An antibody Fv against an MqsR family toxin

The starting design was an antibody Fv that sat against a helix near the N-terminus of its target, a type II toxin-antitoxin system MqsR family toxin from Lactobacillaceae. Every structure and binding outcome described here was computed, not measured.

Target: MSCASQSTIKRFLIDFKKSLANGNWEIVQRREEYARLSMTPSAAKIILMELTPDDYVSGPENDRDRVGEFLWKFHKDGVLENDLYIKLKLIEDHAKVISFHETIYD

Starting design: VH: QVQLQQSGAELVKPGASVKISCKASGVTFTDNYMNWVKQRPGKGLEWIGQIDSKNGKTNYNGKFKGKATLTADKSSSTAYMQLSSLSSEDSAVYFCARLNLDTDVDALDYWGQGTSVTVSS VL: DIQMTQTTSSLSASLGDRVTISCRASQDVSKKLNWYQQKPDGTVKLLIYYASTLHSGVPSRFSGSGSGTDYSLTISNLEQEDIATYFCQQDLYDPLTFGGGTKLEIK

Co-folded model of the target and the binder:
Amino acid sequence: MSCASQSTIKRFLIDFKKSLANGNWEIVQRREEYARLSMTPSAAKIILMELTPDDYVSGPENDRDRVGEFLWKFHKDGVLENDLYIKLKLIEDHAKVISFHETIYD
Amino acid sequence: QVQLQQSGAELVKPGASVKISCKASGVTFTDNYMNWVKQRPGKGLEWIGQIDSKNGKTNYNGKFKGKATLTADKSSSTAYMQLSSLSSEDSAVYFCARLNLDTDVDALDYWGQGTSVTVSS
Amino acid sequence: DIQMTQTTSSLSASLGDRVTISCRASQDVSKKLNWYQQKPDGTVKLLIYYASTLHSGVPSRFSGSGSGTDYSLTISNLEQEDIATYFCQQDLYDPLTFGGGTKLEIK
């Protein structure tokens, strides 16, 4: 199990946010374990622009279904009633939001 | 312009503790992760850990957990490393070095001058 | 931990020479590979990051190359001020790790 360095996480976030700012991004709809996005894309974009390396959970991890693509996972605390679980990809300069949903705690 | 100024050399006895400082100037202190690196003759360079200068969160090389404690003081733009339970293996030159959060330079771009710690009985 | 190996610990060359210093990682570091120069007085400076990107203020006679596990630093037209020890370092994964260094001397 490998933990990305802070410079690696920093670089991913800078590049991801550049794609976000340039409009080169999408939210990929999911149907099963993760709730679909519960807020507007504009609201989600604001939260994504505020990610820091401190929000990092894991990555890059191979996507077993998409060879050569890597998943990045983040956890954002205290923004809403529930914590946010966020799963991202960056493919060249195209940003994808794979998961963005609230988790209910106690 | 950008400068990391470390505290002076230390001569200490086994079992003691020492605290090394690293004062930053010419930069916004809170835009940086401050890293610490150990250099022993014949052992090369070893990364000890880093501290987020904004919020004080730390990330340690497991090899140095329990040996090194990193702290930062925003009001003085100074990062600190305390080494505890000193032994001869802790005799080395210790560097601070920064990773800037807001630039495209994804490396340790400025280093302090080094602080020599000598542990002798 | 990713092991970084610089097989050549010491290297002698003449002024004006072109020298190449090698660095091998124990696994793919995806060009997250940096080069540092340590002068005889102990001062350390960043030369190259991301395998081949020259840091601001570094003379163009320094260049970096490589990918995967194999990387190199090339110094063209060697000058007296280039007397130093050169370290590679990976920053893909924690812990950050350094090569053992290559000491460059002018003969």
């Amino acid at each position: 199990m490998s933990c990305a360095s802070q410079s690696t996480i920093k670089r991913f976030l800078i590049d991801f946010k550049k794609s976000l700012a340039n409009g080169n991004w999408e939210i990929v709809q999911r149907r099963e374990e993760y709730a679909r996005l519960s807020m507007t894309p504009s609201a989600a974009k604001i939260i994504l622009m505020e990610l820091t390396p401190d929000d990092y959970v894991s990555g890059p991890e191979n996507d077993r279904d998409r060879v050569g693509e890597f998943l990045w996972k983040f956890h954002k605390d205290g923004v809403l009633e529930n914590d946010l679980y966020i799963k991202l990809k960056l493919i060249e300069d195209h940003a994808k939001v794979i998961s963005f949903h609230e988790t209910i705690y106690d | 312009q950008v400068q990391l100024q470390q505290s002076g050399a230390e001569l200490v006895k086994p079992g003691a503790s020492v605290k090394i400082s690293c004062k930053a100037s010419g930069v916004t202190f809170t835009d940086n992760y401050m890293n610490w690196v150990k250099q022993r003759p014949g052992k090369g360079l070893e990364w000890i850990g880093q501290i987020d200068s904004k919020n004080g969160k730390t990330n340690y090389n497991g090899k140095f957990k329990g040996k090194a404690t990193l702290t930062a003081d925003k009001s003085s733009s100074t990062a600190y490393m305390q080494l505890s339970s000193l032994s001869s293996e802790d005799s080395a030159v210790y560097f601070c070095a920064r990773l800037n959060l807001d630039t495209d330079v994804d490396a340790l771009d400025y280093w302090g001058q080094g602080t020599s710690v000598t542990v002798s009985s | 931990d990713i092991q970084m190996t610089q097989t050549t610990s010491s290297l002698s060359a003449s002024l004006g020479d072109r020298v190449t210093i090698s660095c091998r990682a124990s696994q793919d570091v995806s060009k997250k590979l940096n080069w540092y120069q340590q002068k005889p007085d102990g001062t350390v400076k960043l030369l190259i990051y991301y395998a081949s990107t020259l840091h601001s203020g570094v003379p163009s006679r320094f260049s970096g190359s490589g990918s995967g596990t194999d990387y190199s630093l090339t110094i063209s037209n060697l000058e007296q001020e280039d007397i130093a020890t050169y370290f590679c370092q990976q920053d893909l994964y924690d812990p950050l790790t350094f090569g053992g260094g290559t000491k460059l001397e002018i003969k």

Residues are numbered sequentially along each chain, without an antibody numbering scheme; those marked heavy or light belong to the binder. Light CDR3 ran along the target's S2 to T8, largely through backbone hydrogen bonds. Heavy CDR3 faced the helix, where heavy D104 and D106 formed salt bridges with the target's basic patch of K10, R11 and K18. Heavy Y33, Q50 and L99 surrounded target Q6, and heavy CDR2 reached target D54 on another helix. Each variant was built on the baseline, the best design up to that point, and compared with it.

1. Heavy Y33R/L99P/L101F gave a much poorer predicted binder. Heavy Y33 had hydrogen-bonded to target Q6, heavy L99 had rested against target Q6 and S7, and heavy L101 had only grazed the target. The variant could not be placed reliably, so its contacts were unknown. Losing the aromatic ring or constraining the loop with proline could each have contributed.

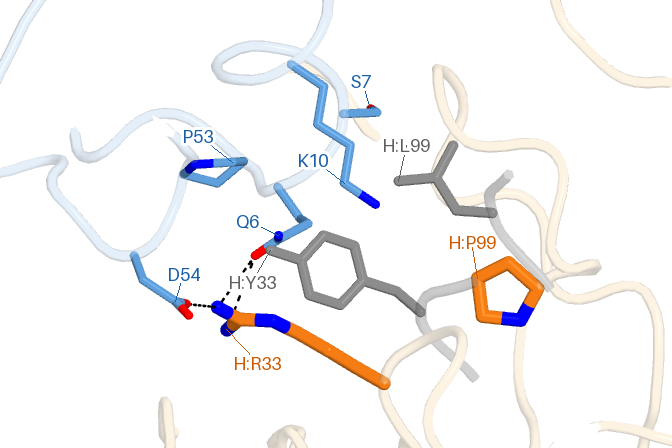
Heavy Y33R/L99P near target Q6, S7, K10, P53 and D54, with old side chains gray, new ones orange and target residues blue, as in all close-ups. In every panel, a dashed line is a polar contact in that particular model; the text goes by what most predictions agree on, which may be fewer bonds.

2. Heavy D52N with light D91L/L92D was a poorer predicted binder. Heavy N52 replaced a like-charge approach to target D54 with a hydrogen bond, and light D92 added one to target T8. However, light L91 lost the aspartate's hydrogen bonds to target S7, and heavy Q50 and L99 no longer packed on target Q6. These losses may have outweighed the gains.

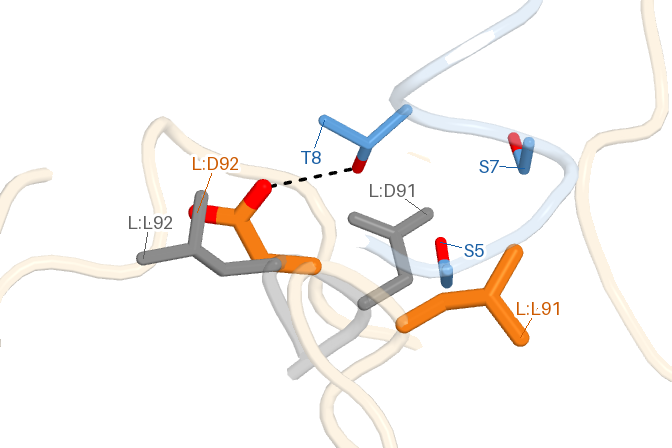
Light D91L/L92D beside target S5, S7 and T8.

3. The single replacement heavy Q50L produced a better predicted binder and became the baseline. Leucine packed against target Q6 as glutamine had, while heavy Y33 gained a hydrogen bond to the backbone of target D54 and light Y93 reached target C3. The amide was apparently dispensable, and a less polar side chain may have let its neighbours settle better.

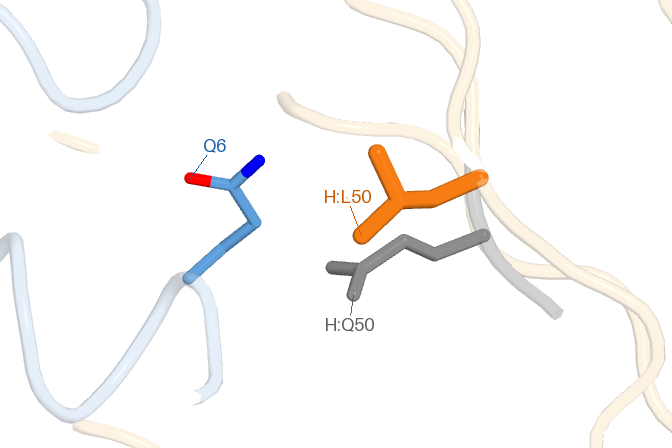
Heavy Q50L next to target Q6.

4. With light K32Y/Y93N, the Fv became a much poorer predicted binder and had no dependable pose. Light K32 had hydrogen-bonded to target S7 and leaned on T8, while the light Y93 ring had covered target S2, C3 and A4. Exchanging a flexible amine for a ring, and a ring for a small amide, plausibly disturbed both sites.

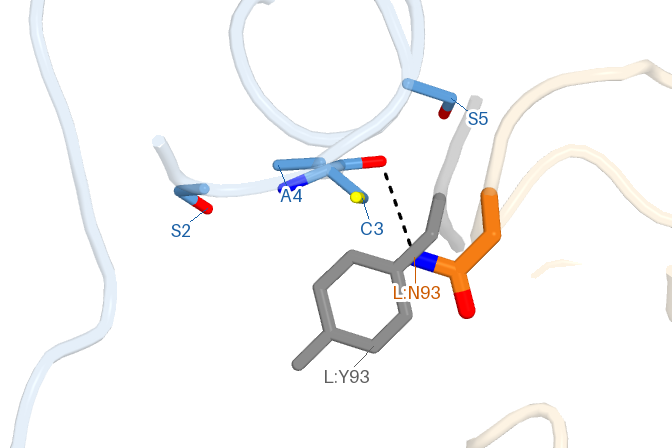
Light Y93N alongside target S2, C3, A4 and S5.

5. Heavy N55K with light L92D was about as good a predicted binder as the baseline, which was retained. Heavy K55 gave up the asparagine's hydrogen bond to target D54 and formed no salt bridge, despite its opposite charge. Light D92 kept the backbone pairing with target S5, a bond that needs no particular side chain, but lost its bond to target T8. Nearby, light D91 gained a bond to target S5 and light K32 lost one to S7.

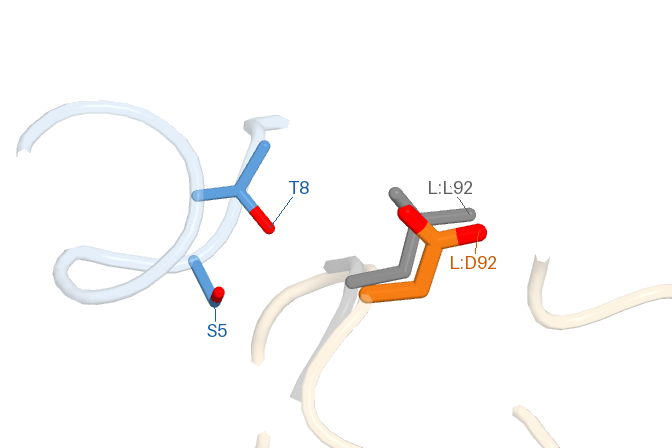
Light L92D with target S5 and T8.

6. A much poorer predicted binder came from heavy D104E/D106E. Both aspartates had formed salt bridges with target R11, and heavy D106 also with target K10. Glutamate preserved the charge while adding a methylene, yet no convincing binding position emerged. This suggested that the reach of at least one carboxylate mattered.

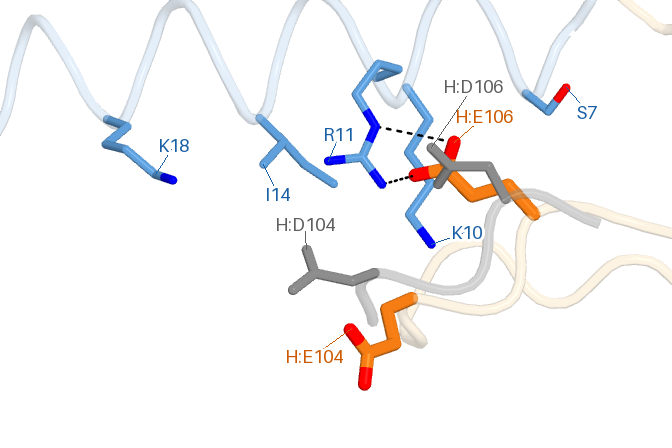
Heavy D104E/D106E near target S7, K10, R11, I14 and K18.

7. Heavy D52Y/D106Y with light D94W yielded a much poorer predicted binder, whose placement was uncertain. Heavy D52 had lain close to target D54, heavy D106 had bridged target K10 and R11, and light D94 had paired with the backbone of target C3. Any relief of repulsion at target D54 may have been overwhelmed by lost salt bridges or crowding from the large rings.

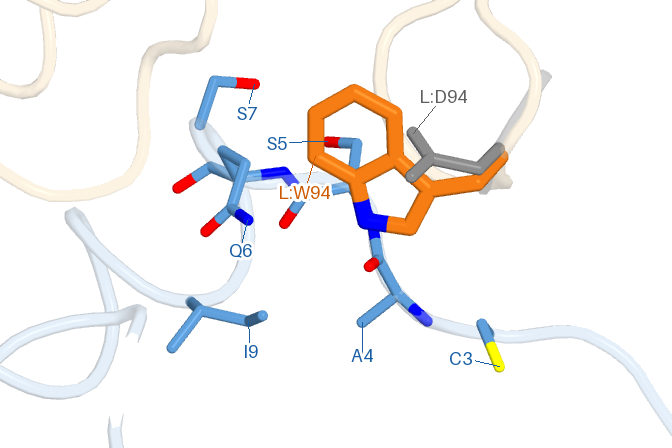
Light D94W, with the variant overlaid on the baseline pose, near target C3, A4, S5, Q6, S7 and I9.

8. Heavy D52N/N55Y made a better predicted binder and was carried forward. Heavy N52 stayed against target D54 but now hydrogen-bonded to it, since an amide can donate a hydrogen where an ionized carboxylate repels. Heavy Y55 lost the former bond to that residue and only brushed it. Charge relief was the likelier explanation, though it was not isolated, and the same D52N had appeared with other partners in the poorer variant 2.

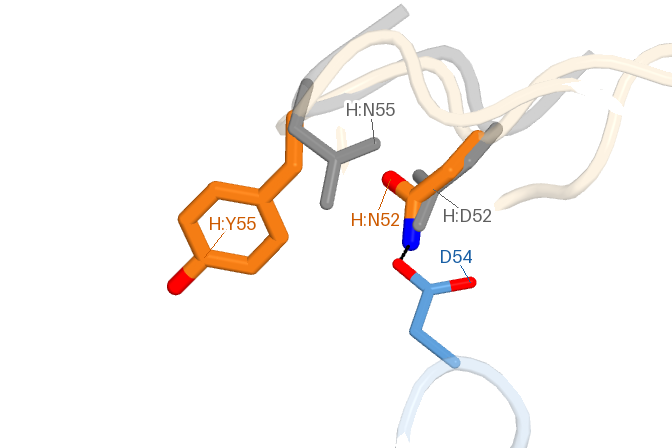
Heavy D52N/N55Y around target D54.

9. Combining heavy Y33F with light D91A resulted in a much poorer predicted binder. Heavy Y33 had packed on target Q6, P53 and D54 and hydrogen-bonded to both the backbone and side chain of D54. The light D91 side chain had bonded to target S7. Neither phenylalanine nor alanine offers a polar group, which may explain why no trustworthy pose remained.

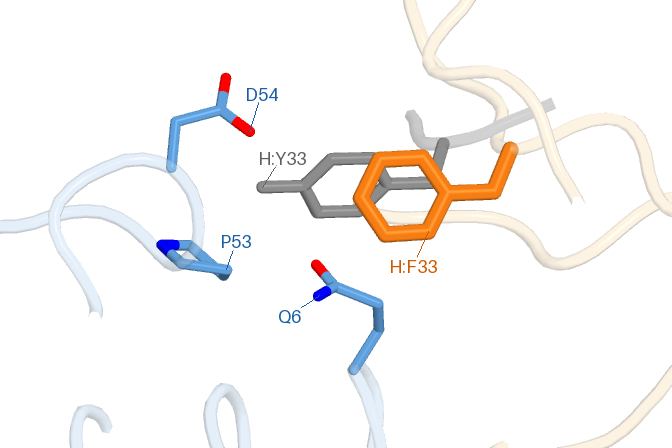
Heavy Y33F among target Q6, P53 and D54.

10. Heavy N100D/L101W proved a poorer predicted binder. Heavy D100 kept the backbone hydrogen bond to target K10 without adding a salt bridge. Heavy W101 extended the leucine's contact with target P53 to K10 and L13, but heavy Y33 lost its bond to the backbone of target D54. The larger ring may have gained surface at its neighbour's expense.

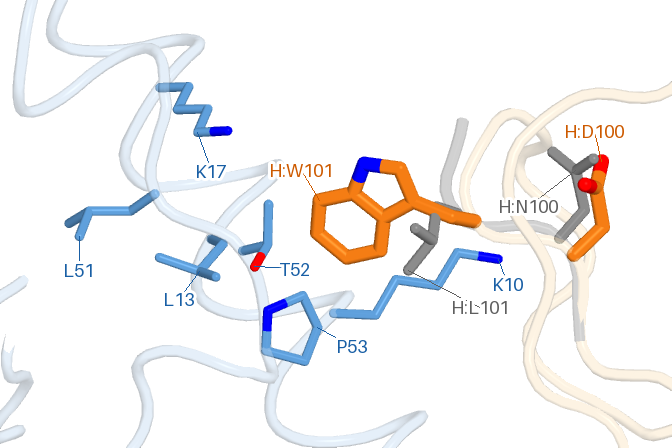
Heavy N100D/L101W near target K10, L13, K17, L51, T52 and P53.

11. On its own, heavy Y33L gave a poorer predicted binder. Leucine still touched target Q6 but lost the packing on target P53 and every contact with D54. Tyrosine probably suited this position because its ring spanned the two helices and delivered a hydroxyl to the aspartate, a combination that arginine and phenylalanine also lacked.

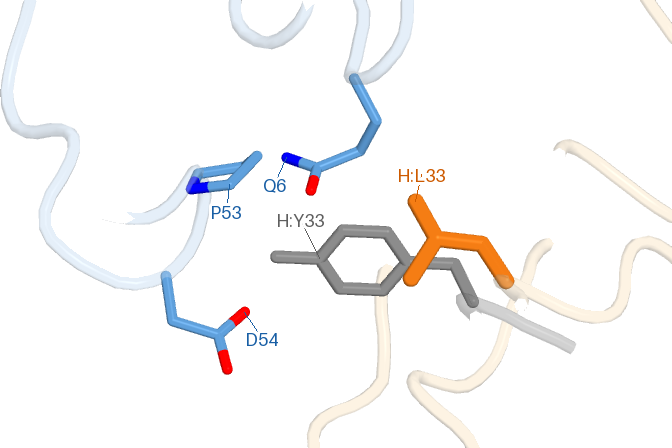
Heavy Y33L with target Q6, P53 and D54.

12. Heavy L50Y/S53T/T103Q was a better predicted binder and took over as the baseline. Heavy Y50 continued to pack on target Q6, heavy T53 made no lasting contact, and heavy Q103 kept the backbone bond to target K10. Heavy N35 gained a hydrogen bond to target Q6 and heavy L99 reached K10, although some packing on target S5, R11 and P53 disappeared. A snugger enclosure of target Q6 may have helped, but no single replacement could be credited.

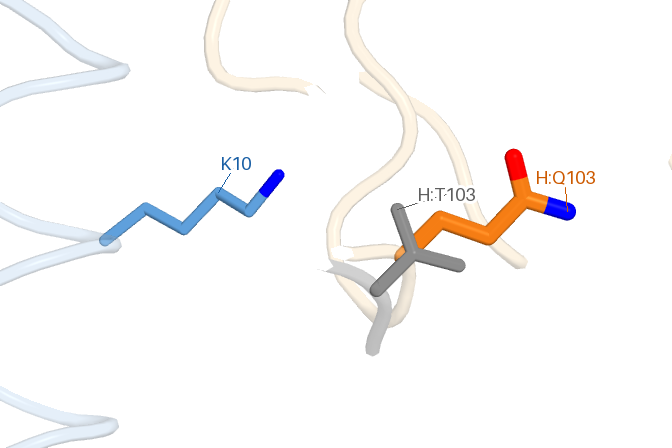
Heavy T103Q beside target K10.

13. Heavy Y50F/L99G/V105L led to a much poorer predicted binder with no well-defined pose. Heavy Y50 had lain against target Q6, heavy L99 against target Q6, S7 and K10, and the heavy V105 backbone had bonded to target K10. Glycine removed a packing side chain and could have loosened the loop, though the other replacements remained possible causes.

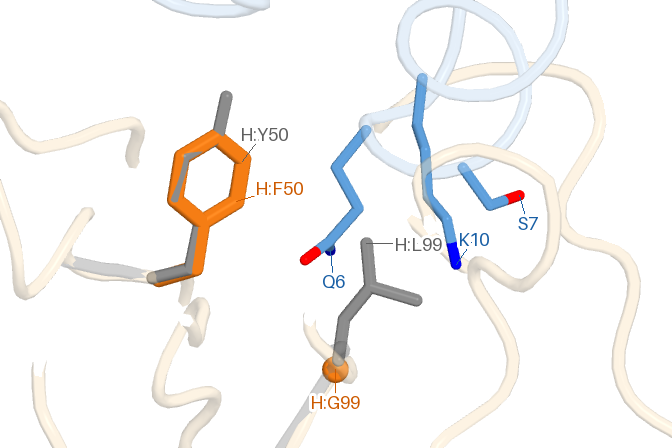
Heavy Y50F/L99G, with the variant superimposed on the baseline pose, near target Q6, S7 and K10.

14. Light K32S/D94N turned out a much poorer predicted binder. The short light S32 lost the lysine's contacts with target S7 and T8 and bonded to target R11 instead, while heavy D104 lost its salt bridge to that arginine. Light N94 preserved the backbone pairing with target C3 and added packing on S5. The contacts thus pointed more toward the loss of lysine, without settling the matter.

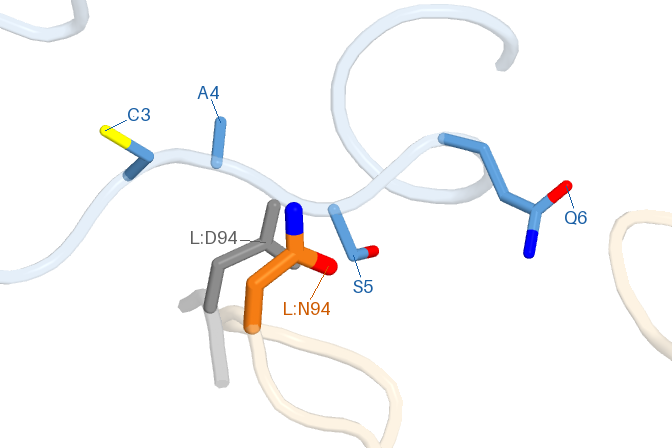
Light D94N beside target C3, A4, S5 and Q6.

15. Pairing heavy D106E with light D94F also gave a much poorer predicted binder, which could not be positioned with confidence. Heavy D106 had bridged target K10 and R11, and light D94 had paired with the backbone of target C3. The longer acid may have fitted badly, as suspected in variant 6, or the ring may have crowded the target's N-terminus.

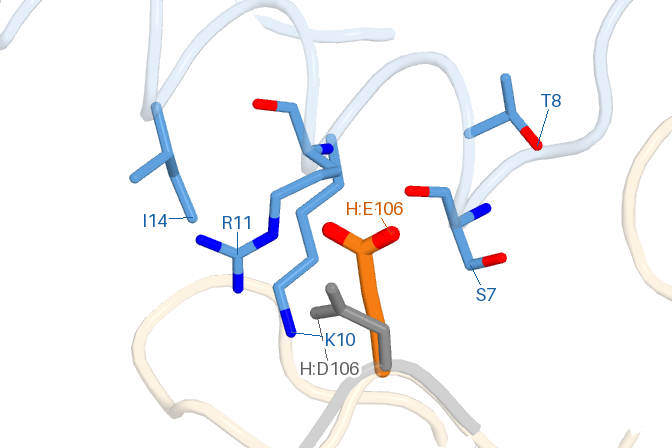
Heavy D106E, with the variant laid over the baseline pose, near target S7, T8, K10, R11 and I14.

16. Heavy D104T with light D91N was a poorer predicted binder. Heavy T104 exchanged the salt bridge with target R11 for a backbone hydrogen bond. Light N91 kept a side-chain bond to target S7 but lost the side-chain bond to S5 and the backbone bond to S7, and light K32 also released target S7. Neutralizing the acids appeared to weaken both polar networks.

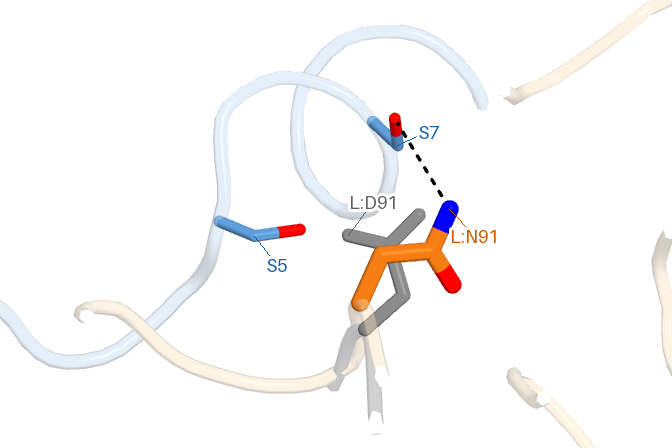
Light D91N next to target S5 and S7.

The best design overall was variant 12, a much better predicted binder than the start, with a confidently modelled interface. It carried heavy Q50Y/D52N/S53T/N55Y/T103Q and an unchanged light chain.

Final design: VH: QVQLQQSGAELVKPGASVKISCKASGVTFTDNYMNWVKQRPGKGLEWIGYINTKYGKTNYNGKFKGKATLTADKSSSTAYMQLSSLSSEDSAVYFCARLNLDQDVDALDYWGQGTSVTVSS VL: DIQMTQTTSSLSASLGDRVTISCRASQDVSKKLNWYQQKPDGTVKLLIYYASTLHSGVPSRFSGSGSGTDYSLTISNLEQEDIATYFCQQDLYDPLTFGGGTKLEIK

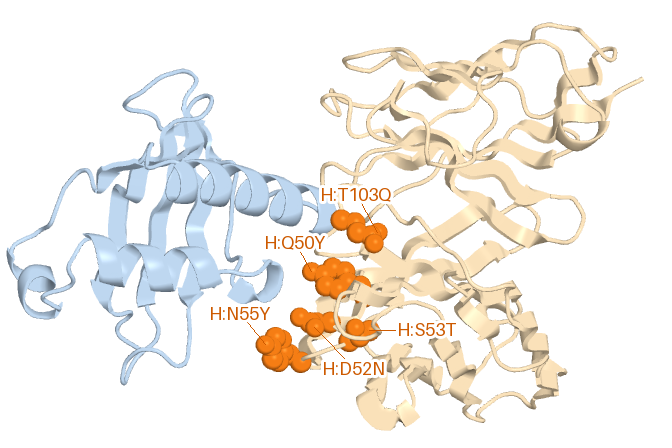
The whole final complex, with the target pale blue, the binder pale orange and side chains that differ from the start as orange spheres.

The predictions favored a binder that enclosed target Q6, with leucine or tyrosine at heavy 50 and leucine at heavy 99. Target D54 was best met by neutral hydrogen-bond donors, namely tyrosine at heavy 33 and asparagine at heavy 52. Target K10 and R11 suited aspartates at heavy 104 and 106, supported by backbone bonds from heavy CDR3 to K10. Along target S2 to T8, the favored arrangement kept light K32 and D91 for hydrogen bonding, light Y93 for packing, and the backbone pairing of light 92 and 94.

The predictions argued against an acid facing target D54, removing the heavy Y33 hydroxyl, lengthening or neutralizing the heavy CDR3 aspartates, glycine or proline at heavy 99, and large rings at heavy 101 or light 94. Only heavy Q50L and Y33L were tested alone, so the other preferences remained inferences from combined replacements.